Interviewer: The target is Xaa-Pro aminopeptidase from Bacillota, possibly a single domain: MFDVPHYIVEAIKTIALSVSNATNIMIGEVGVRRINTVDEIRHYEYGQVLAASNMLRTLDSLQIGKTEIEMASILESEGQRNNVVTIFSTGKRFAKANLYPSMKKMILGDAISMTVGYKGGLSSRTGYLVSDKNQLSETESDYIEKVAAPYFNAVRTWLENIHVGMSGKELYSIIDWCLPKKIYRWSLNPGHLAADEEWLCSPIYKDSNESLESGMILQIDIIPSVEGYSKPCCENGILLANEQLRERIKNQDYEMWRRFETRRQYIKEKLGIELHEDVCPLSNMVAYYRPFLLDKGKALSIID

The starting minibinder has 66 residues: MSETEKLLKKFKQEYTKGRKSGNGGAARAEIMQELQKFMDEDDEELYKKFREYLNERVKLTDVEPE

The two are predicted to dock like this:
């Protein structure tokens, strides 16, 4: 049973409420930097890569019996300021909220939430600390079919359809089609802009006439909630770049462009996701989703 | 075969063709536009079955990170 001092619980609740409120307010309270230059993209790619690298190392190090704090020490950067509170929350602690790391030891069957962020965005993952569905409770054993697969199809749909010139309402409607909000109860808009802050604003709200523009950096942030199951999460960032911006990147930082192309090829060939040409993945973790955390060689993909 | 079953078969074939040609995302977008024409006509079965078909294409596979 979790035993957290009341002062710590209050701090966590206040932070969580502030993050939720910031989603609704950020457009009016912070100077909006929607469009990034090549130099800014380079800086933000570095932050995305650092978050993704720390997340992958953390995922590969997960082990029954380690504490949340031990795991969070792998997840946090050395010497770089985080742009979001580091989250490592397991079992019943995660069932209540996305909490700071504690002294709790991970046990078989725990649902786990992990988040780390730097300037340019964040990486966030959830999963069950199991090797297969047979280690889940009877009521959760269909997790892949009932939750993870519909969620991943929404991630795929987001990645395959997002493009320069698309309106926010078009993308909102497409996600509501494949992952109905009435059923899956996602509480936030499906994606948002990132900059120095992990959350800047979202053009992707119901009835939005805002256009998705070249030079925007967006997080894939769809947060469904299905009663009785762990919340799925596979969040990372992408750049939207039209042909003109892609040519500028090729000319000004060819090595970064090569990283984008390599990531795009991996996503297509290994994950089966056919990205629109405007989509540049900012790390090697985009769409890589391991719902059974102890089955470290397995991730969700799209097959024929 | 019911009208719903005929349309579902058509959409599955269009999706498969798009995937084989490397245009799976575009094929899905076109199908969604067509599907929306039937939403107001209470064809919830078609919508649900095609969504289920797409979800069934999501599998846990042997995949290493990049």
């Amino acid at each position: 049973m979790f035993d957290v001092p009341h002062y710590i619980v209050e701090a966590i609740k206040t932070i969580a409420l502030s993050v939720s409120n910031a989603t609704n307010i950020m457009i009016g309270e912070v100077g909006v930097r929607r469009i990034n230059t090549v130099d800014e993209i380079r800086h933000y790619e570095y932050g995305q890569v650092l978050a993704a690298s720390n997340m992958l190392r953390t995922l590969d190090s997960l082990q029954i019996g380690k504490t949340e704090i031990e795991m969070a020490s792998i997840l946090e950067s050395e010497g770089q300021r985080n742009n979001v509170v580091t989250i490592f929350s397991t079992g019943k602690r995660f069932a209540k909220a996305n909490l700071y790391p504690s002294m709790k030891k991970m046990i078989l069957g725990d649902a786990i939430s992990m988040t780390v962020g730097y300037k340019g965005g964040l990486s966030s993952r959830t999963g069950y600390l199991v090797s297969d569905k047979n280690q889940l409770s009877e009521t959760e054993s269909d997790y892949i079919e009932k939750v993870a697969a519909p969620y991943f199809n929404a991630v795929r749909t987001w990645l395959e359809n997002i493009h320069v010139g698309m309106s926010g309402k078009e993308l909102y409607s497409i996600i509501d089609w494949c992952l109905p909000k009435k059923i899956y109860r996602w509480s936030l808009n499906p994606g948002h802009l990132a900059a120095d802050e992990e959350w800047l604003c979202s053009p992707i709200y119901k009835d939005s006439n805002e256009s998705l523009e070249s030079g925007m950096i967006l997080q894939i942030d769809i947060i469904p909630s299905v009663e009785g199951y762990s919340k799925p999460c596979c969040e990372n960032g992408i750049l939207l770049a039209n042909e003109q911006l892609r040519e500028r990147i090729k000319n000004q930082d060819y090595e970064m462009w090569r990283r984008f192309e390599t990531r795009r090829q991996y996503i297509k060939e290994k994950l089966g996701i056919e990205l629109h040409e405007d989509v540049c993945p900012l790390s090697n973790m985009v769409a890589y989703y391991r719902p059974f955390l102890l089955d470290k060689g397995k991730a969700l993909s799209i097959i024929d | 075969m019911s009208e719903t079953e005929k349309l579902l078969k058509k959409f599955k074939q269009e999706y498969t063709k798009g995937r084989k040609s490397g245009n799976g995302g575009a094929a899905r977008a076109e199908i969604m536009q067509e599907l929306q024409k039937f939403m107001d006509e209470d064809d919830e079965e078609l919508y649900k079955k095609f969504r289920e078909y797409l979800n069934e294409r999501v599998k846990l596979t042997d995949v290493e990170p990049e």

Where does it sit?

Designer: Its three helices cover the target surface around R156, W177 and E274. Its strand pairs with target A299 and S301, and its tail reaches target L56. Apart from L56, residues numbered up to 66 here are the binder's, and higher numbers are the target's. All structures and binding effects are computed, not measured.

Interviewer: Take Y15->V/R51->T/L60->E. Y15 hydrogen-bonds to R156, R51 rests against C178 and P180, and strand residue L60 nestles among P291, F292 and K298 through L300.

Designer: That design is predicted to bind more weakly. V15 meets D304 instead, T51 grazes C178, and E60 keeps only F292 while approaching D295. Lost packing and repulsion between acids probably contribute.

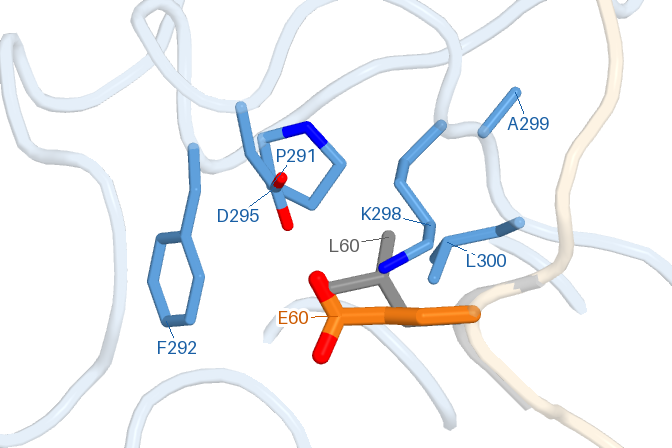
L60->E near target F292, D295 and L300, with the old side chain gray, the new orange and target residues blue. Throughout, dashed lines are the polar contacts of just the one model drawn; only those that persist from model to model count as bonds in the text.

Interviewer: What about M32->L/K59->L/L60->K? M32, in the second helix, contacts I174 and W177; K59 pairs with S301's backbone and touches I303; L60 occupies the F292 patch.

Designer: It is a poorer predicted binder. L32 loses I174, L59 keeps both contacts, and K60 trades most of its packing for a salt bridge to D295. No single swap can be blamed.

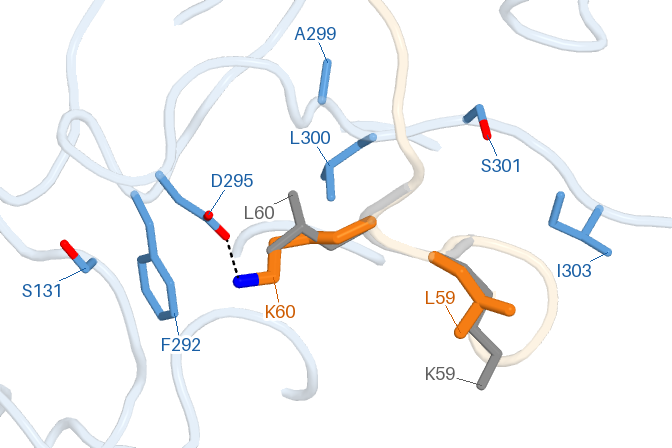
L60->K and K59->L beside target D295, L300, S301 and I303.

Interviewer: And G25->A/P65->V? G25, in the second helix, brushes E160 and E274, while tail residue P65 lies against target L56 and Y288.

Designer: The pair is predicted to be beneficial, so this becomes the working design. A25 contacts E160 and hydrogen-bonds to E274 through its backbone, and V65 adds N284. Alanine may steady the helix, and valine may fill its site better.

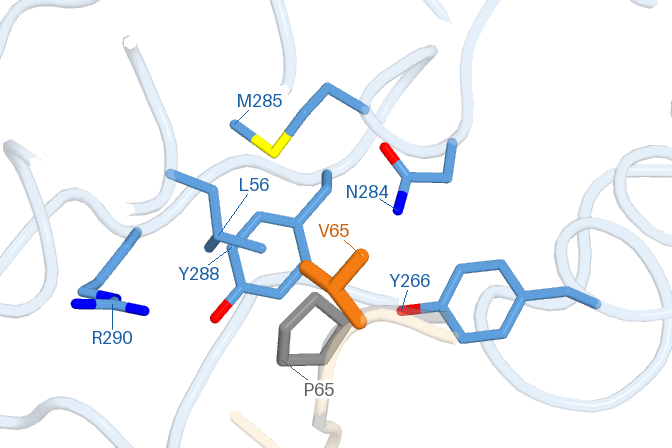
P65->V among target L56, N284 and Y288.

Interviewer: Consider G22->Y/G24->V/D62->W. Loop residue G22 skims E274, G24's backbone hydrogen-bonds to it, and strand residue D62 forms a salt bridge with K298.

Designer: This is computed to be strongly unfavorable. Y22 finds no lasting partner, V24 merely leans on E274, and W62 exchanges the bridge for contact with G297. R19 also loses hydrogen bonds, so replacing the glycines may distort the nearby turn.

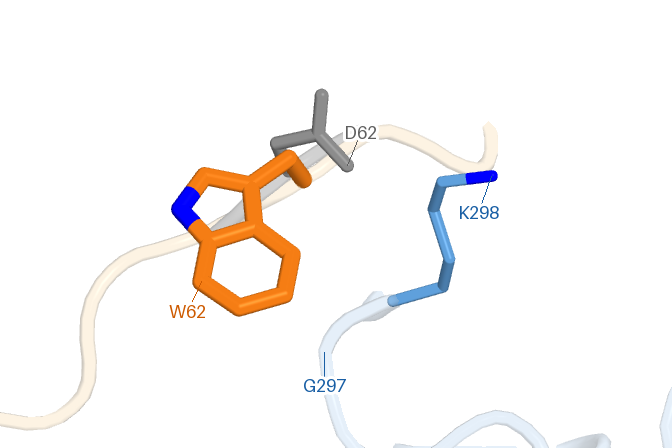
D62->W beside target G297 and K298.

Interviewer: How about R19->L/T61->E? From the first helix, R19 forms salt bridges with E274 and D304 and hydrogen-bonds to the G272 and I302 backbones. On the strand, T61 bonds to S301 and A299's backbone.

Designer: Weaker binding is predicted. L19 touches only D304, and E61 keeps the backbone pairing and meets I303 but loses the S301 bond. Both swaps remove polar contacts, which likely matters.

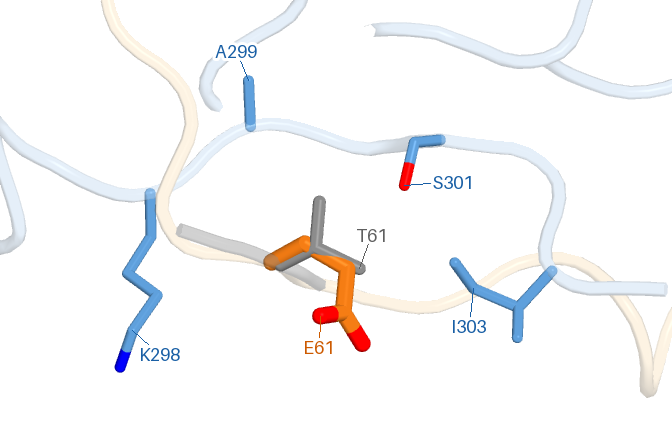
T61->E near target A299, S301 and I303.

Interviewer: What of L54->S/E64->L? L54, in the third helix, lightly touches N153 and R156, and tail residue E64 bonds to Y266 through its backbone.

Designer: That is a much poorer predicted binder. S54 still grazes N153 and L64 keeps the bond, so their contacts explain little. Y15 loses its R156 bond and R19 its E274 bridge, perhaps because leucine 54 was bracing the helices.

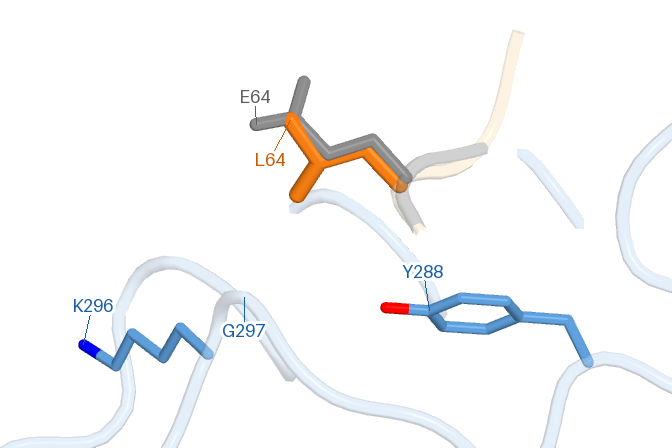
E64->L near target Y288, K296 and G297.

Interviewer: Suppose R19->M/Q36->K. R19 has its polar network, and Q36, in the second helix, lies against W177.

Designer: The swaps are predicted to be deleterious. K36 still meets W177, but M19 only skims arginine's partners. Methionine offers length without charge, so the missing salt bridges are the likely cost.

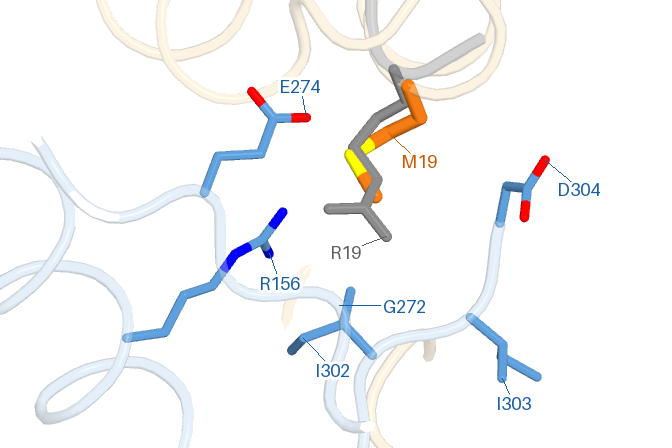
R19->M among target G272, E274, I302 and D304.

Interviewer: And G22->A/T61->I? G22 sits at the edge of E274, and T61 hydrogen-bonds to S301.

Designer: This design is predicted to bind far more weakly. A22 has no stable contact, while I61 stays paired with A299 and presses on S301 and I303 without a hydroxyl to offer. R19 and G24 lose their bonds to E274, again suggesting a disturbed turn.

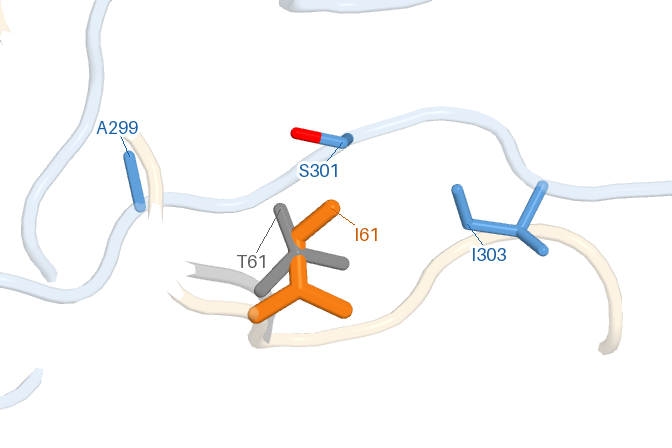
T61->I beside target A299, S301 and I303.

Interviewer: What happens with R19->F/G22->N, replacing the arginine bridging E274 and D304 and the glycine grazing E274?

Designer: It is computed to be very unfavorable. F19 lies against G272, I302 and D304 without polar bonds, and N22 scarcely reaches K268 and E274. A ring probably cannot replace the charge, and the turn may also suffer.

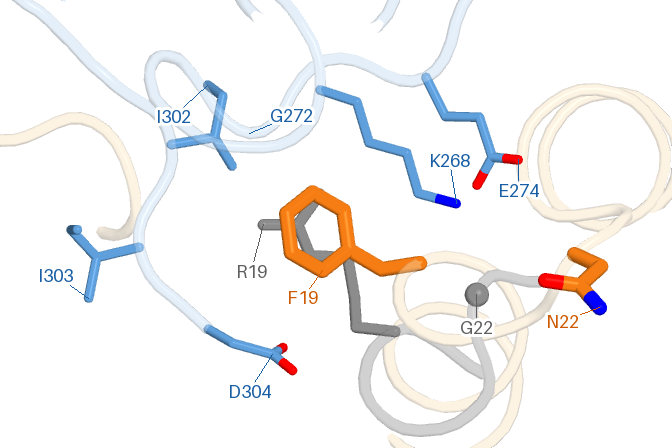
R19->F and G22->N near target K268, G272, E274 and D304.

Interviewer: Take G22->A/R28->S/R51->K. G22 borders E274, R28 hydrogen-bonds to T157 from the second helix, and R51 contacts C178 and P180 from the third.

Designer: Predicted binding is much weaker. A22 has no steady partner, S28 just brushes N161, and K51 moves to W177 and C178's backbone. Serine seems too short for T157, though the lost glycine could matter as much.

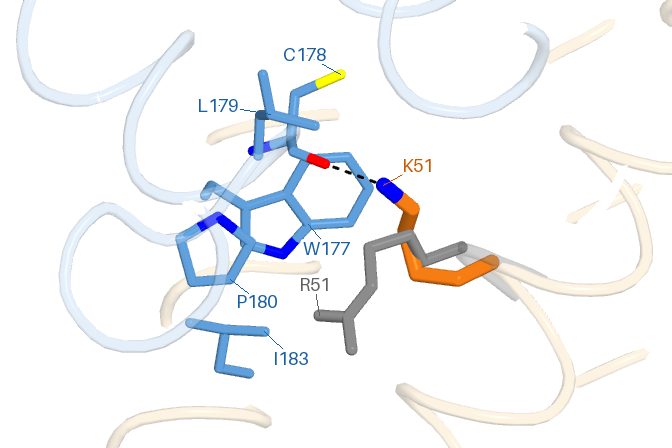
R51->K beside target W177, C178 and P180.

Interviewer: How about A29->K/M39->R/T61->S? A29 and M39, in the second helix, have no consistent target contact, and T61 bonds to A299 and S301.

Designer: This is predicted to bind more tightly and becomes the working design. S61 keeps both bonds, and neighboring D62 gains packing against K298. K29 stays free and R39 grazes W177. A small hydroxyl side chain apparently suits the strand, but the contacts don't show which swap helps.

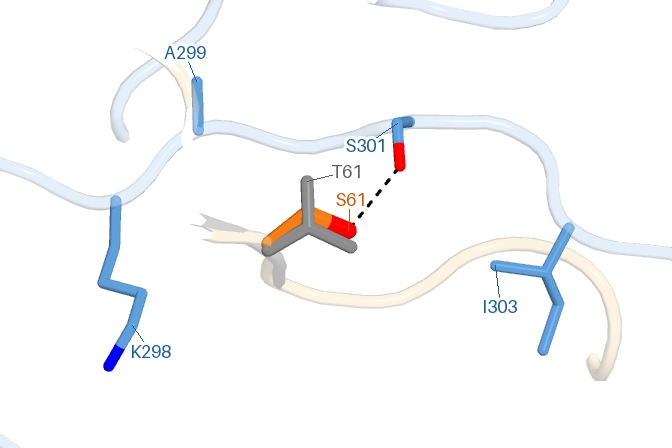
T61->S near target K298, A299 and S301.

Interviewer: Consider R19->M/R51->K/N55->H. R19 bridges E274 and D304, while on the third helix R51 touches P180 and N55 touches P150.

Designer: The combination is predicted to be strongly deleterious. M19 retains only packing with D304, K51 shifts to W177 and C178, and H55 meets P150 and N153. The new contacts probably cannot repay the lost salt bridges and R28's lost hold on T157.

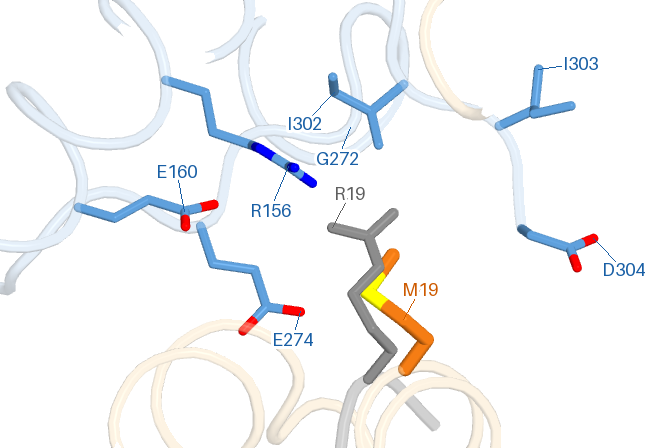
R19->M near target R156, E274 and D304.

Interviewer: What about R57->F/V58->E? R57 pairs with I303's backbone, and V58, starting the strand, tucks against A149, F152 and L300.

Designer: That makes a far poorer predicted binder. F57 keeps the pairing, but E58 turns to N153 and a salt bridge with R156, and the binder shifts position. The likely trouble is a charge where a nonpolar anchor sat.

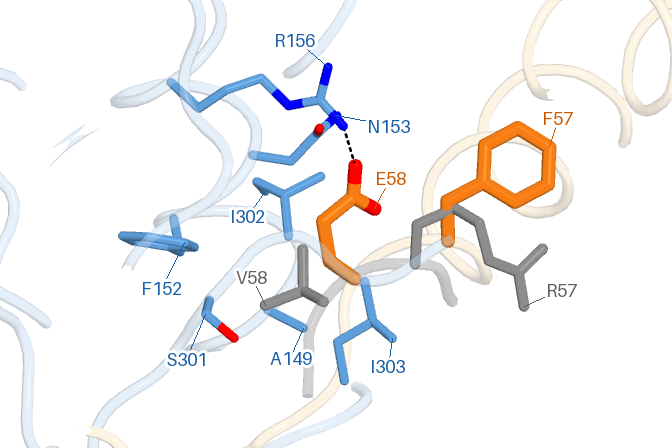
V58->E and R57->F among target A149, F152, R156 and I303.

Interviewer: And Y15->F/K59->A/E64->F? Y15 bonds to R156, K59 pairs with S301 and touches I303, and E64's backbone bonds to Y266.

Designer: Together they are computed to be highly unfavorable. A59 and F64 preserve those contacts, with F64 adding G297, but F15 only brushes I302 and I303. R19 loses its E274 bridge too, so tyrosine's hydroxyl may help position the first helix.

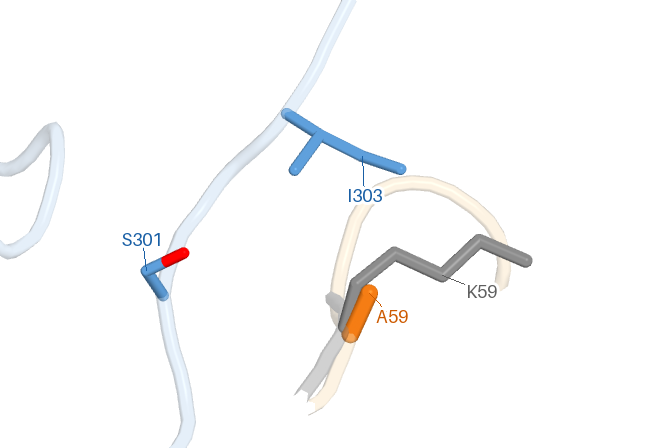
K59->A beside target S301 and I303.

Interviewer: Suppose L60->K/V65->A. L60 fills the F292 patch, and V65 contacts target L56, N284 and Y288.

Designer: This is predicted to be about neutral, and the working design stays. K60 holds F292 and L300 while bridging to D295, and A65 loses N284. The bridge may offset lost packing; in the earlier lysine design, the F292 contact was missing and the accompanying swaps differed.

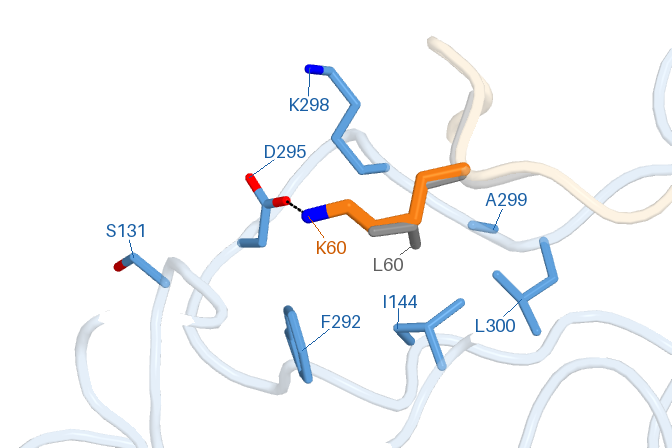
L60->K among target F292, D295 and L300.

Interviewer: What of L54->P/E64->K/E66->D? L54 skims N153, R156 and W177, while the E64 and E66 backbones bond to Y266 and N284, respectively.

Designer: The design is predicted to bind much more weakly. P54 makes only faint contacts, K64 keeps its bond, and D66 leaves N284 for Y266. Proline lacks a backbone hydrogen-bond donor and plausibly disrupts the third helix.

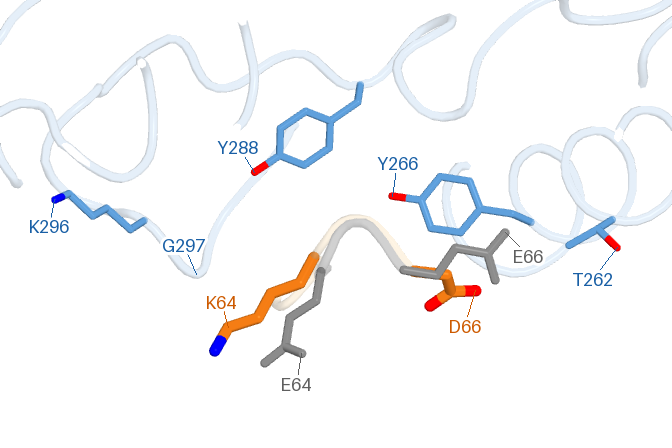
E66->D and E64->K near target Y266, Y288 and K296.

Interviewer: How does Y47->I/V65->I fare? From the third helix, Y47 rests on W177 and bonds to its backbone. V65 meets target L56, N284 and Y288.

Designer: It is a poorer predicted binder. I47 still touches W177 but cannot make that hydrogen bond, and I65 loses N284. Either loss could contribute.

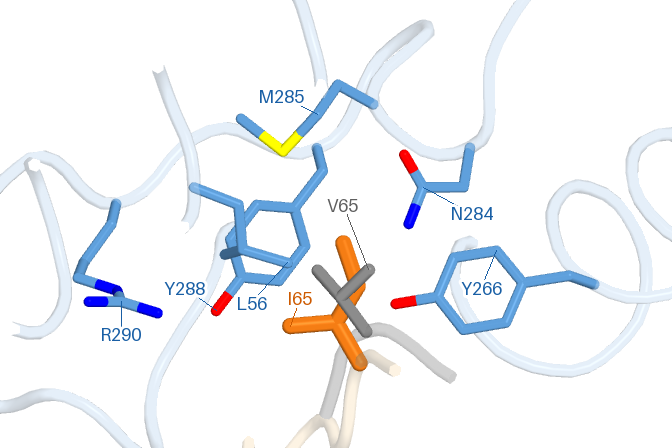
V65->I among target L56, N284 and Y288.

Interviewer: Which design comes out best overall?

Designer: The one carrying G25->A/A29->K/M39->R/T61->S/P65->V. It is a far better predicted binder than the start, with a confidently modeled interface: MSETEKLLKKFKQEYTKGRKSGNGAAARKEIMQELQKFRDEDDEELYKKFREYLNERVKLSDVEVE

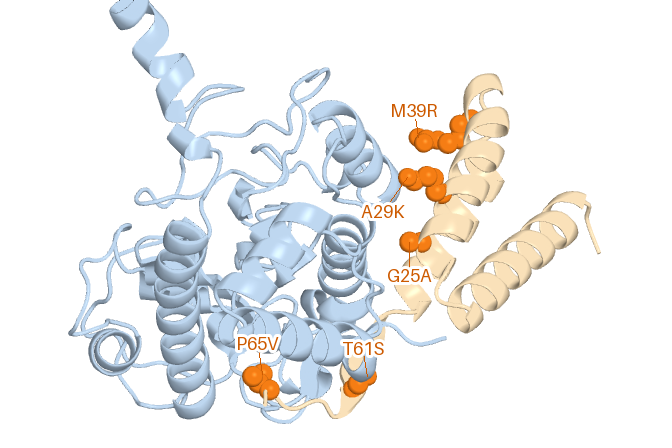
The final complex, with the target pale blue, the binder pale orange and side chains that differ from the start as orange spheres.

Interviewer: What does this target want from a binder?

Designer: Every design changed several positions, so individual preferences are inferences. The predictions favor backbone pairing along target A299, S301 and I303, with a nonpolar anchor at binder position 58 and a small hydroxyl side chain at 61. Leucine suits 60, where lysine can be tolerated but an acid faces target D295. Valine suits 65 in the tail.

On the helices, they favor arginine at 19 for target E274 and D304, arginine at 28 for T157, and alanine at 25. Tyrosines at 15 and 47 supply hydrogen bonds to R156 and W177, while binder M32 and L35 give that tryptophan nonpolar cover. They argue against uncharged replacements for R19, an acid at 58, serine or proline at 54, and replacing G22, even though those last two positions hardly touch the target.